Substitutions in a minibinder against a PH domain-containing protein

The target is a PH domain-containing protein from Dikarya, or possibly one domain of it.

Target sequence: MSSIWTALIRTHHITSRKKVGKLRSAASNHDIYALLRSGGCPGIMYCEGSESGVKDWVADVQRLRYKDFQLVKKAAEKQSDDDDDDGNGGGHGHGRRKSEINNRDEGGRLEEVGSVKEFGACMAERGVTRWWRNGMGYVHDD

Starting binder sequence: SQEEEDFKALLGLGWSEEMIERWQRRGRYSLRLEKELKKVIKEKKPELSEEEVDEEADSFDDPELVLAEIERLRAQ

Predicted structure:
Amino acid sequence: MSSIWTALIRTHHITSRKKVGKLRSAASNHDIYALLRSGGCPGIMYCEGSESGVKDWVADVQRLRYKDFQLVKKAAEKQSDDDDDDGNGGGHGHGRRKSEINNRDEGGRLEEVGSVKEFGACMAERGVTRWWRNGMGYVHDD
Amino acid sequence: SQEEEDFKALLGLGWSEEMIERWQRRGRYSLRLEKELKKVIKEKKPELSEEEVDEEADSFDDPELVLAEIERLRAQ
């Protein structure tokens, strides 16, 4: 059973439909879930999947040369908000009190949202609000 | 507006008001210049598809470079 890895990227903005199309294909190829905040400033990207999938997807983003690219949370094992009820194959049950957001396919797809608020709501659904806030909240003055 | 909603969210993430305003101002300027560059590329190279115009414009990462390219194309 492989661990789940995540990364968080901030850019100036995400507007190129060609680049987003390439990232959508890359998410499929690497079997990772990707979420973008597009159409505004800042641009934000989240990805989730296997170690190799996440690292390869981040490399693909870097090759597209997005303006002001910053890897604000490097590829690493997912840091969940919950203490130990991740439900990960063994201690299932009490970590599932909340409705799991299980009505989406994971991996192999890319979604877009148009606001920071919507992005944060998605991060809460994935159980990474602390991690997400930490990555976004340490913006250095140019 | 979307910027107002983003402003509130970024404040909640710990960004200063000054930082948010600077990022949003730069973002608006960059987007305006990008639109203008694409318009000028379409005028000078009408054979290009919308995707080809987007790709050509994407090769300019800096507002100063975008502005210079706009001026170069208009001088042709």

None of these binders has been made or assayed, and their structures and binding effects alike are predictions.

(1) The double substitution E5D/L10M, in the binder's first helix, lowers predicted affinity relative to the starting design, which remains the reference. E5 lies against target K117, a contact the shorter aspartate does not hold. L10 touches both P42 and V116 of the target, whereas methionine keeps only P42. Packing also shifts around binder W15, M19 and W23. Either substitution could be responsible.

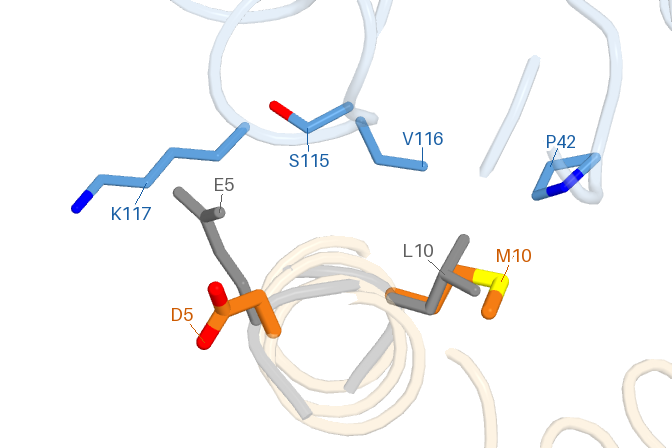
E5D/L10M near target P42, S115, V116 and K117, with old side chains in gray, new ones in orange and target residues in blue. Only one of the repeated predictions is pictured each time, with dashes for its possible hydrogen bonds; the discussion ignores those that don't recur across predictions.

(2) R26E, in the second helix, leaves predicted affinity about the same and is not kept. The arginine rests on target H12 and forms a salt bridge with D68, but also lies near the positive K67. Glutamate instead hydrogen-bonds to H12. The new bond and relief from repulsion may offset the lost salt bridge.

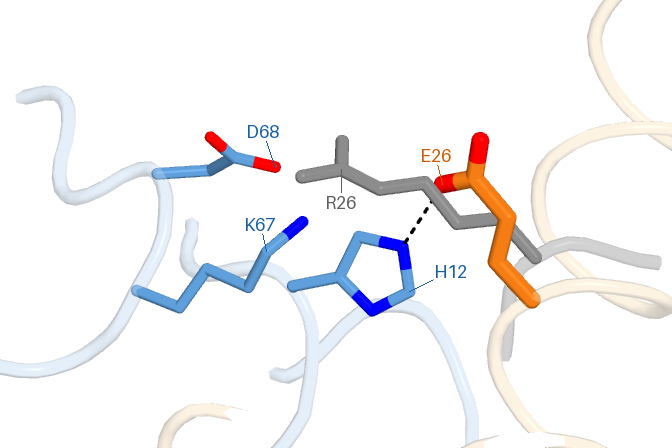
R26E beside target H12, K67 and D68.

(3) With D58E, in the third helix, the variant is predicted to bind about as tightly as the reference, which stands. Aspartate hydrogen-bonds to target S16 and touches K19, while the longer glutamate simply rests against S16. The side-chain hydrogen bond appears dispensable in this setting.

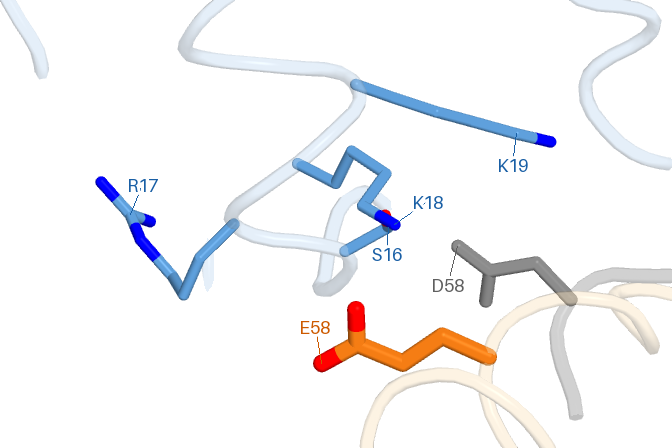
D58E with target S16, R17, K18 and K19.

(4) M19A, in the second helix, brings no clear predicted gain or loss and is set aside. Methionine reaches target V139 and D141, and alanine retains only V139. Elsewhere, binder D58 rearranges its bonding to target S16 and picks up R17. A long side chain seems unnecessary at position 19.

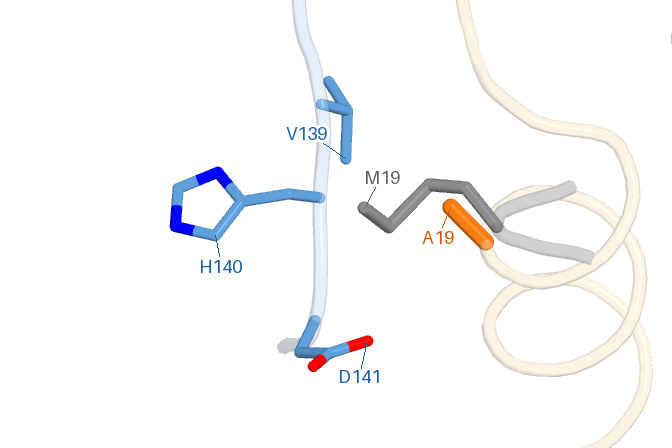
M19A near target V139, H140 and D141.

(5) The E34Y variant is expected to be a far weaker binder. In the reference, this second-helix glutamate hydrogen-bonds to target T15. With tyrosine, the binder cannot be placed reliably on the target, so its new contacts are unknown. A bulky ring may fit poorly against this polar loop.

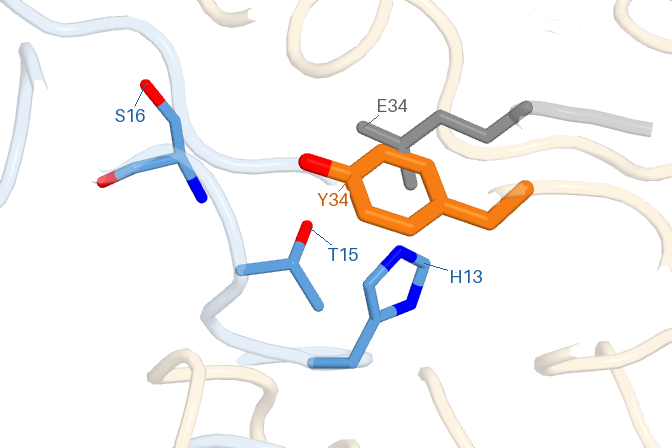
E34Y superimposed on the reference pose, with target H13, T15 and S16.

(6) Predicted affinity falls with L13Y, in the first helix. Leucine sits against target W132, R133 and M136. Tyrosine keeps these partners, reaches V116 and adds a hydrogen bond to W132, so the contacts alone do not explain the loss. This largely nonpolar patch may accommodate a compact aliphatic group better than a phenol.

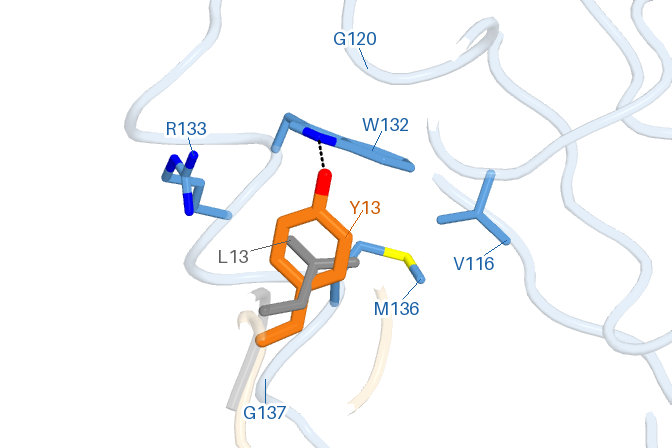
L13Y among target V116, G120, W132, R133, M136 and G137.

(7) D6Y/E34L produces a large predicted loss, and no dependable binding geometry emerges. Binder D6, in the first helix, normally forms a salt bridge with target R37 and a hydrogen bond to the backbone of V116. Tyrosine lacks the charge for that bridge, and leucine at 34 cannot hydrogen-bond to target T15 through its side chain. The two effects cannot be separated.

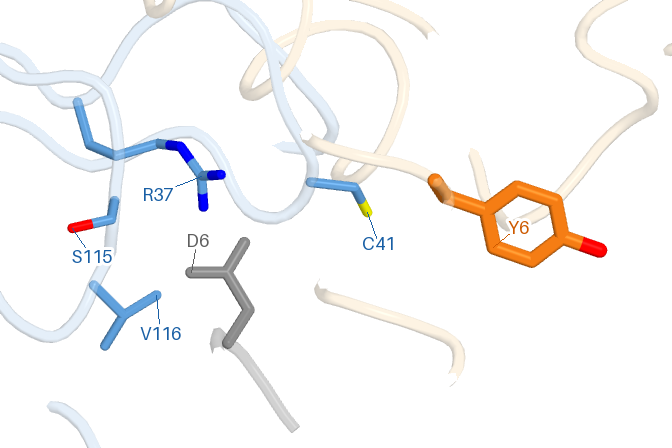
D6Y overlaid on the reference pose, with target R37, C41, S115 and V116.

(8) The R26S/E34Y variant is predicted to bind much more weakly, and its position on the target is uncertain. It gives up the arginine that pairs with target D68 and the glutamate that bonds to target T15. Since E34Y alone causes a large predicted loss, the serine need not be at fault.

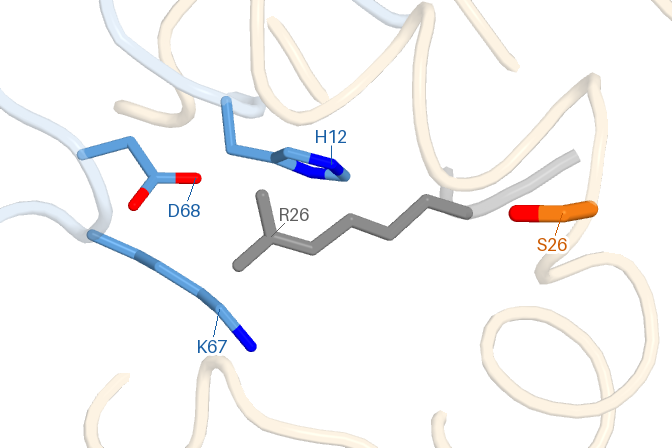
R26S superimposed on the reference pose, with target H12, K67 and D68.

(9) Predicted affinity is far lower for W15Y/E55D. Binder W15, in the loop after the first helix, lies against target R10 and V139 and hydrogen-bonds to the backbone of M136. Tyrosine preserves that bond but packs only against M136. In the third helix, shortening E55 to aspartate removes a salt bridge with target K18. Both the smaller ring and the lost ion pair may contribute.

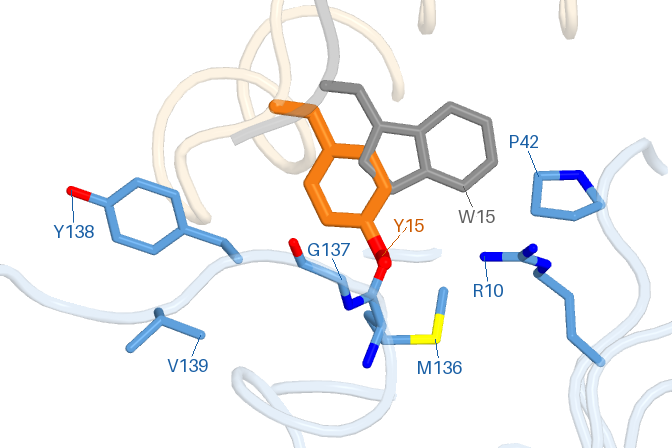
W15Y with target R10, P42, M136, G137, Y138 and V139.

(10) R26N/E51S is expected to be a stronger binder and becomes the reference. Asparagine only grazes target H12, giving up both the salt bridge to D68 and the close approach to the like-charged K67. Position 51, in the third helix, has no lasting target contact before or after, while binder D58 gains a hydrogen bond to the backbone of target R17. Reduced repulsion may help, but R26E also removes the positive charge without a gain, so the cause remains open.

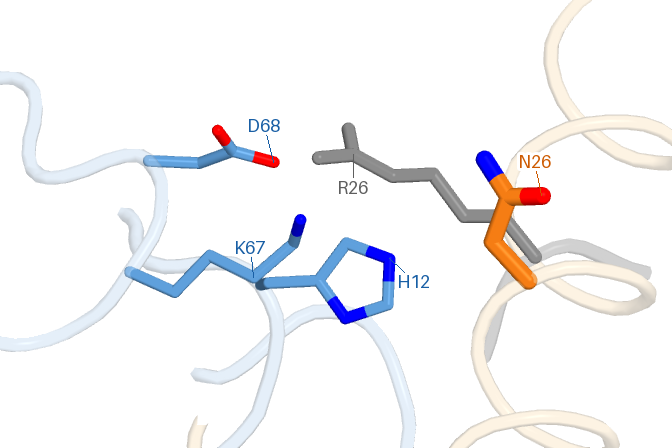
R26N beside target H12, K67 and D68.

(11) With W15V/N26T, predicted affinity is lower than for the new reference. Here tryptophan covers target R10 and P42 and bonds to the backbone of M136, whereas valine scarcely reaches M136. Threonine adds a hydrogen bond to target H12, and binder E5 loses its hold on target S115 and K117. As in variant 9, a need for the broad indole ring is plausible but not isolated.

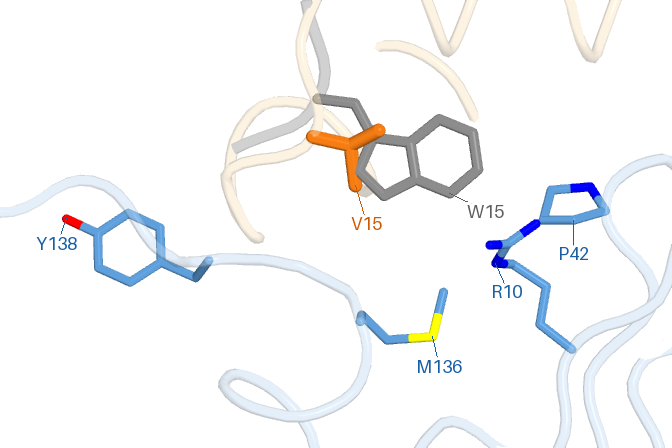
W15V near target R10, P42, M136 and Y138.

(12) For D6L/W23K, predicted affinity falls steeply, leaving no trustworthy model of the complex. Leucine removes the carboxylate that engages target R37 and the V116 backbone. In the second helix, W23 spreads across target R10, H12, C41 and P42, and lysine would replace that flat surface with a flexible, positive chain near R10. Either change could be costly.

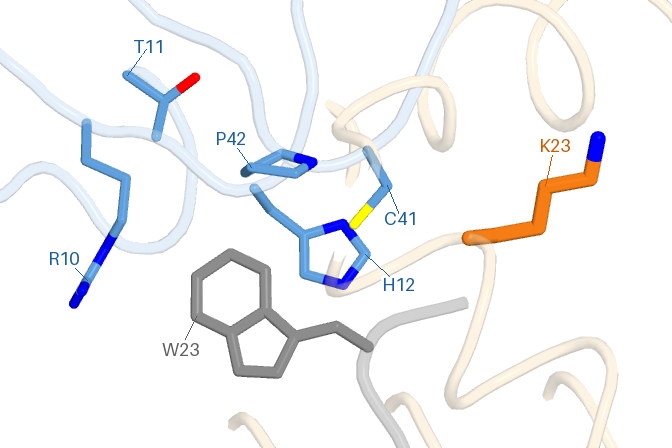
W23K overlaid on the reference pose, with target R10, T11, H12, C41 and P42.

(13) E5D/G14V gives a large predicted loss, with no well-defined placement of the binder. In the reference, E5 hydrogen-bonds to target S115 and leans on K117. Binder G14 has no persistent target contact, but a loop glycine can adopt backbone angles that valine resists, so replacing it might displace the adjacent W15. E5D also appears in variant 1 and may share the blame.

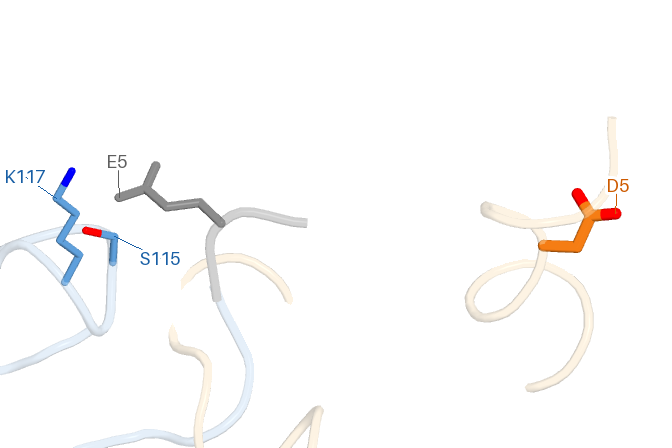
E5D superimposed on the reference pose, with target S115 and K117.

(14) The Q2E/M19I variant is predicted to bind more tightly, and both substitutions are carried forward. M19 has no stable target contact in the current reference, whereas isoleucine settles against target V139. In the first helix, Q2 touches target S115 and glutamate does not. Binder E5 also loses its bond to S115, while E34 gains packing against target T15. The nonpolar contact at 19 is an attractive explanation, although the added negative charge may matter too.

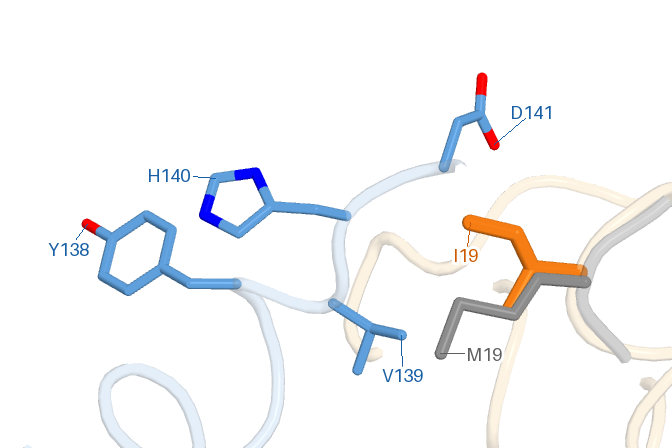
M19I with target Y138, V139, H140 and D141.

(15) P63E, in the fourth helix, sharply lowers predicted affinity. Proline rests against target K67, and although glutamate could in principle pair with that lysine, the variant has no reliable bound arrangement. The proline's rigid ring may be shaping this part of the binder in a way that a complementary charge cannot replace.

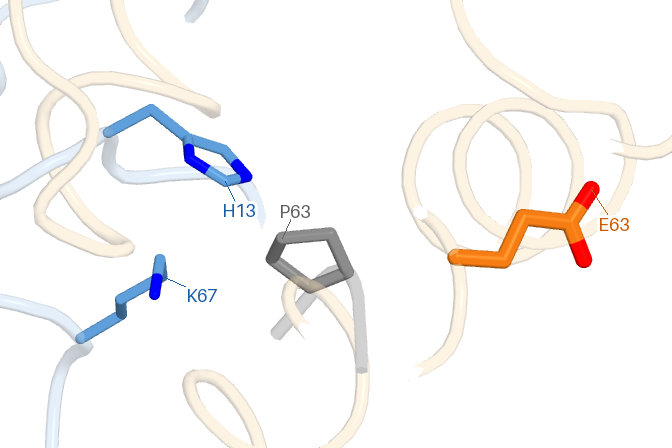
P63E overlaid on the reference pose, with target H13 and K67.

(16) Predicted affinity rises with G27F, in the second helix, and this variant becomes the reference. Glycine only brushes target H12 and C41, while phenylalanine extends across H13, T15, G40 and C41. Binder W23 gains packing and a backbone hydrogen bond with target H12, and binder S59 bonds to target K18. The ring probably fills unused space, outweighing the loss of binder E34's contacts with target H13 and T15.

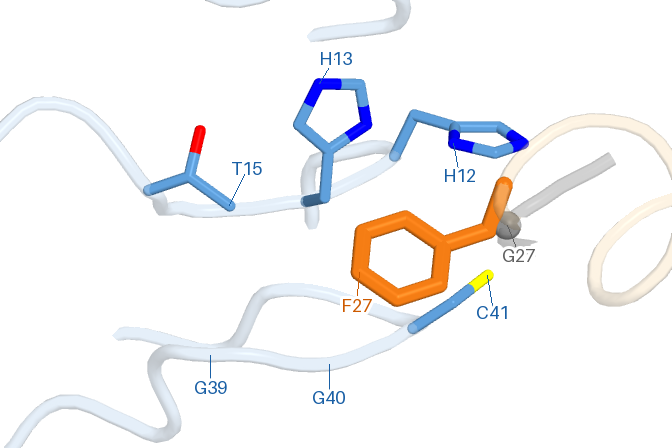
G27F among target H12, H13, T15, G39, G40 and C41.

(17) E55R makes little difference to predicted affinity and is not adopted. In this reference, E55 hydrogen-bonds to target K18 through its backbone and no longer forms the original salt bridge. Arginine makes no sustained contact. Tolerance of a charge reversal suggests that this side chain now contributes little.

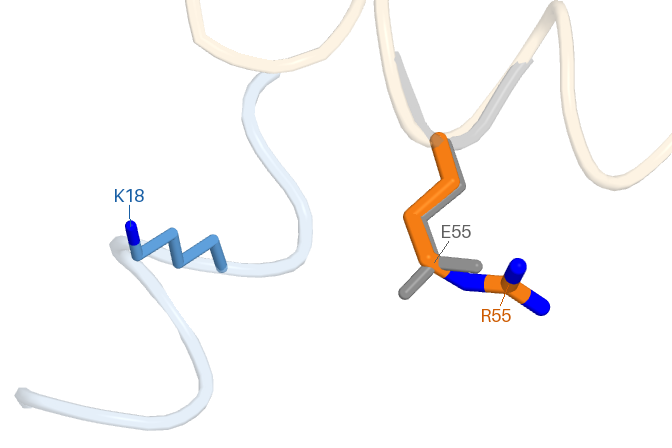
E55R beside target K18.

(18) The L10I/W23I variant is expected to be a much weaker binder. Isoleucine at 10 keeps leucine's contacts with target P42 and V116. At 23 it retains only target C41, losing R10, H12 and P42 along with the backbone hydrogen bond to H12. Binder D6 and D58 also shed contacts. The pattern points toward the missing tryptophan, though W23I is never examined alone.

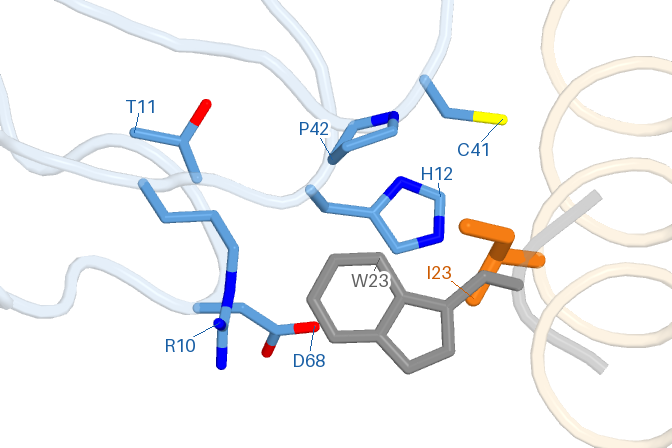
W23I with target R10, T11, H12, C41, P42 and D68.

(19) With I19T, predicted affinity is essentially unchanged, and isoleucine stays. Threonine trades packing against target V139 for a hydrogen bond to target D141. Together with M19A, this suggests a permissive position where polar and nonpolar contacts serve about equally.

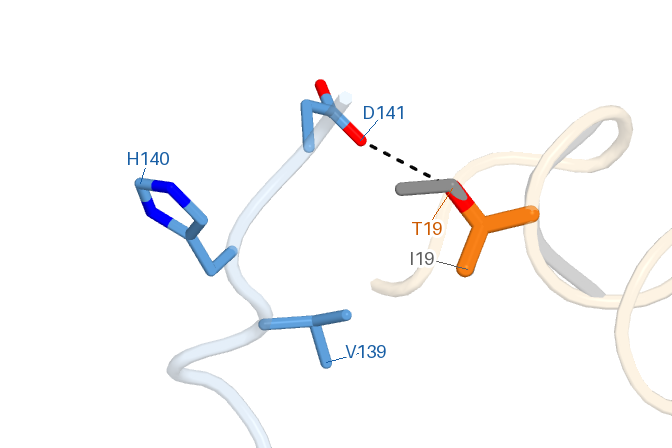
I19T near target V139, H140 and D141.

The best design is variant 16, which carries Q2E/M19I/R26N/G27F/E51S. Its predicted affinity is far higher than that of the starting design, and its interface is modelled with confidence.

Final binder sequence: SEEEEDFKALLGLGWSEEIIERWQRNFRYSLRLEKELKKVIKEKKPELSESEVDEEADSFDDPELVLAEIERLRAQ

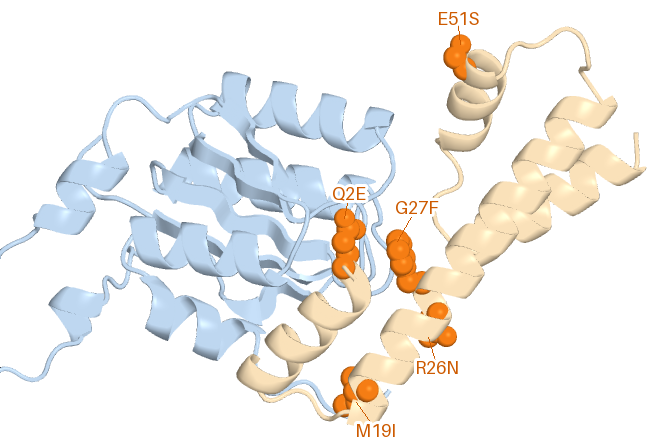
The whole final complex, with the target in pale blue, the binder in pale orange and side chains that differ from the start as orange spheres.

The predictions favor a binder that presents a broad nonpolar face edged with polar contacts. Tryptophans at binder positions 15 and 23 cover the target surface around R10 and P42, and phenylalanine at 27 extends that cover to H13, T15, G40 and C41. G27F is the only substitution to give a predicted gain on its own. Leucine suits position 13, against target W132, R133 and M136, and is retained at 10, against P42 and V116.

Among the polar contacts, binder D6 pairs with target R37, while binder D58, S59 and D61 engage the target stretch from S16 to K19. The support for D6, L10, W15 and W23 comes from their contacts and from paired substitutions, so their individual importance is inferred. Binder positions 19 and 26 accept varied side chains, as 55 appears to in the final design.

The predictions argue against shrinking either tryptophan, placing tyrosine at 13 or 34, or exchanging P63 for glutamate. With less certainty, they also discourage removing the charge at 6, shortening E5 or replacing the loop glycine at 14.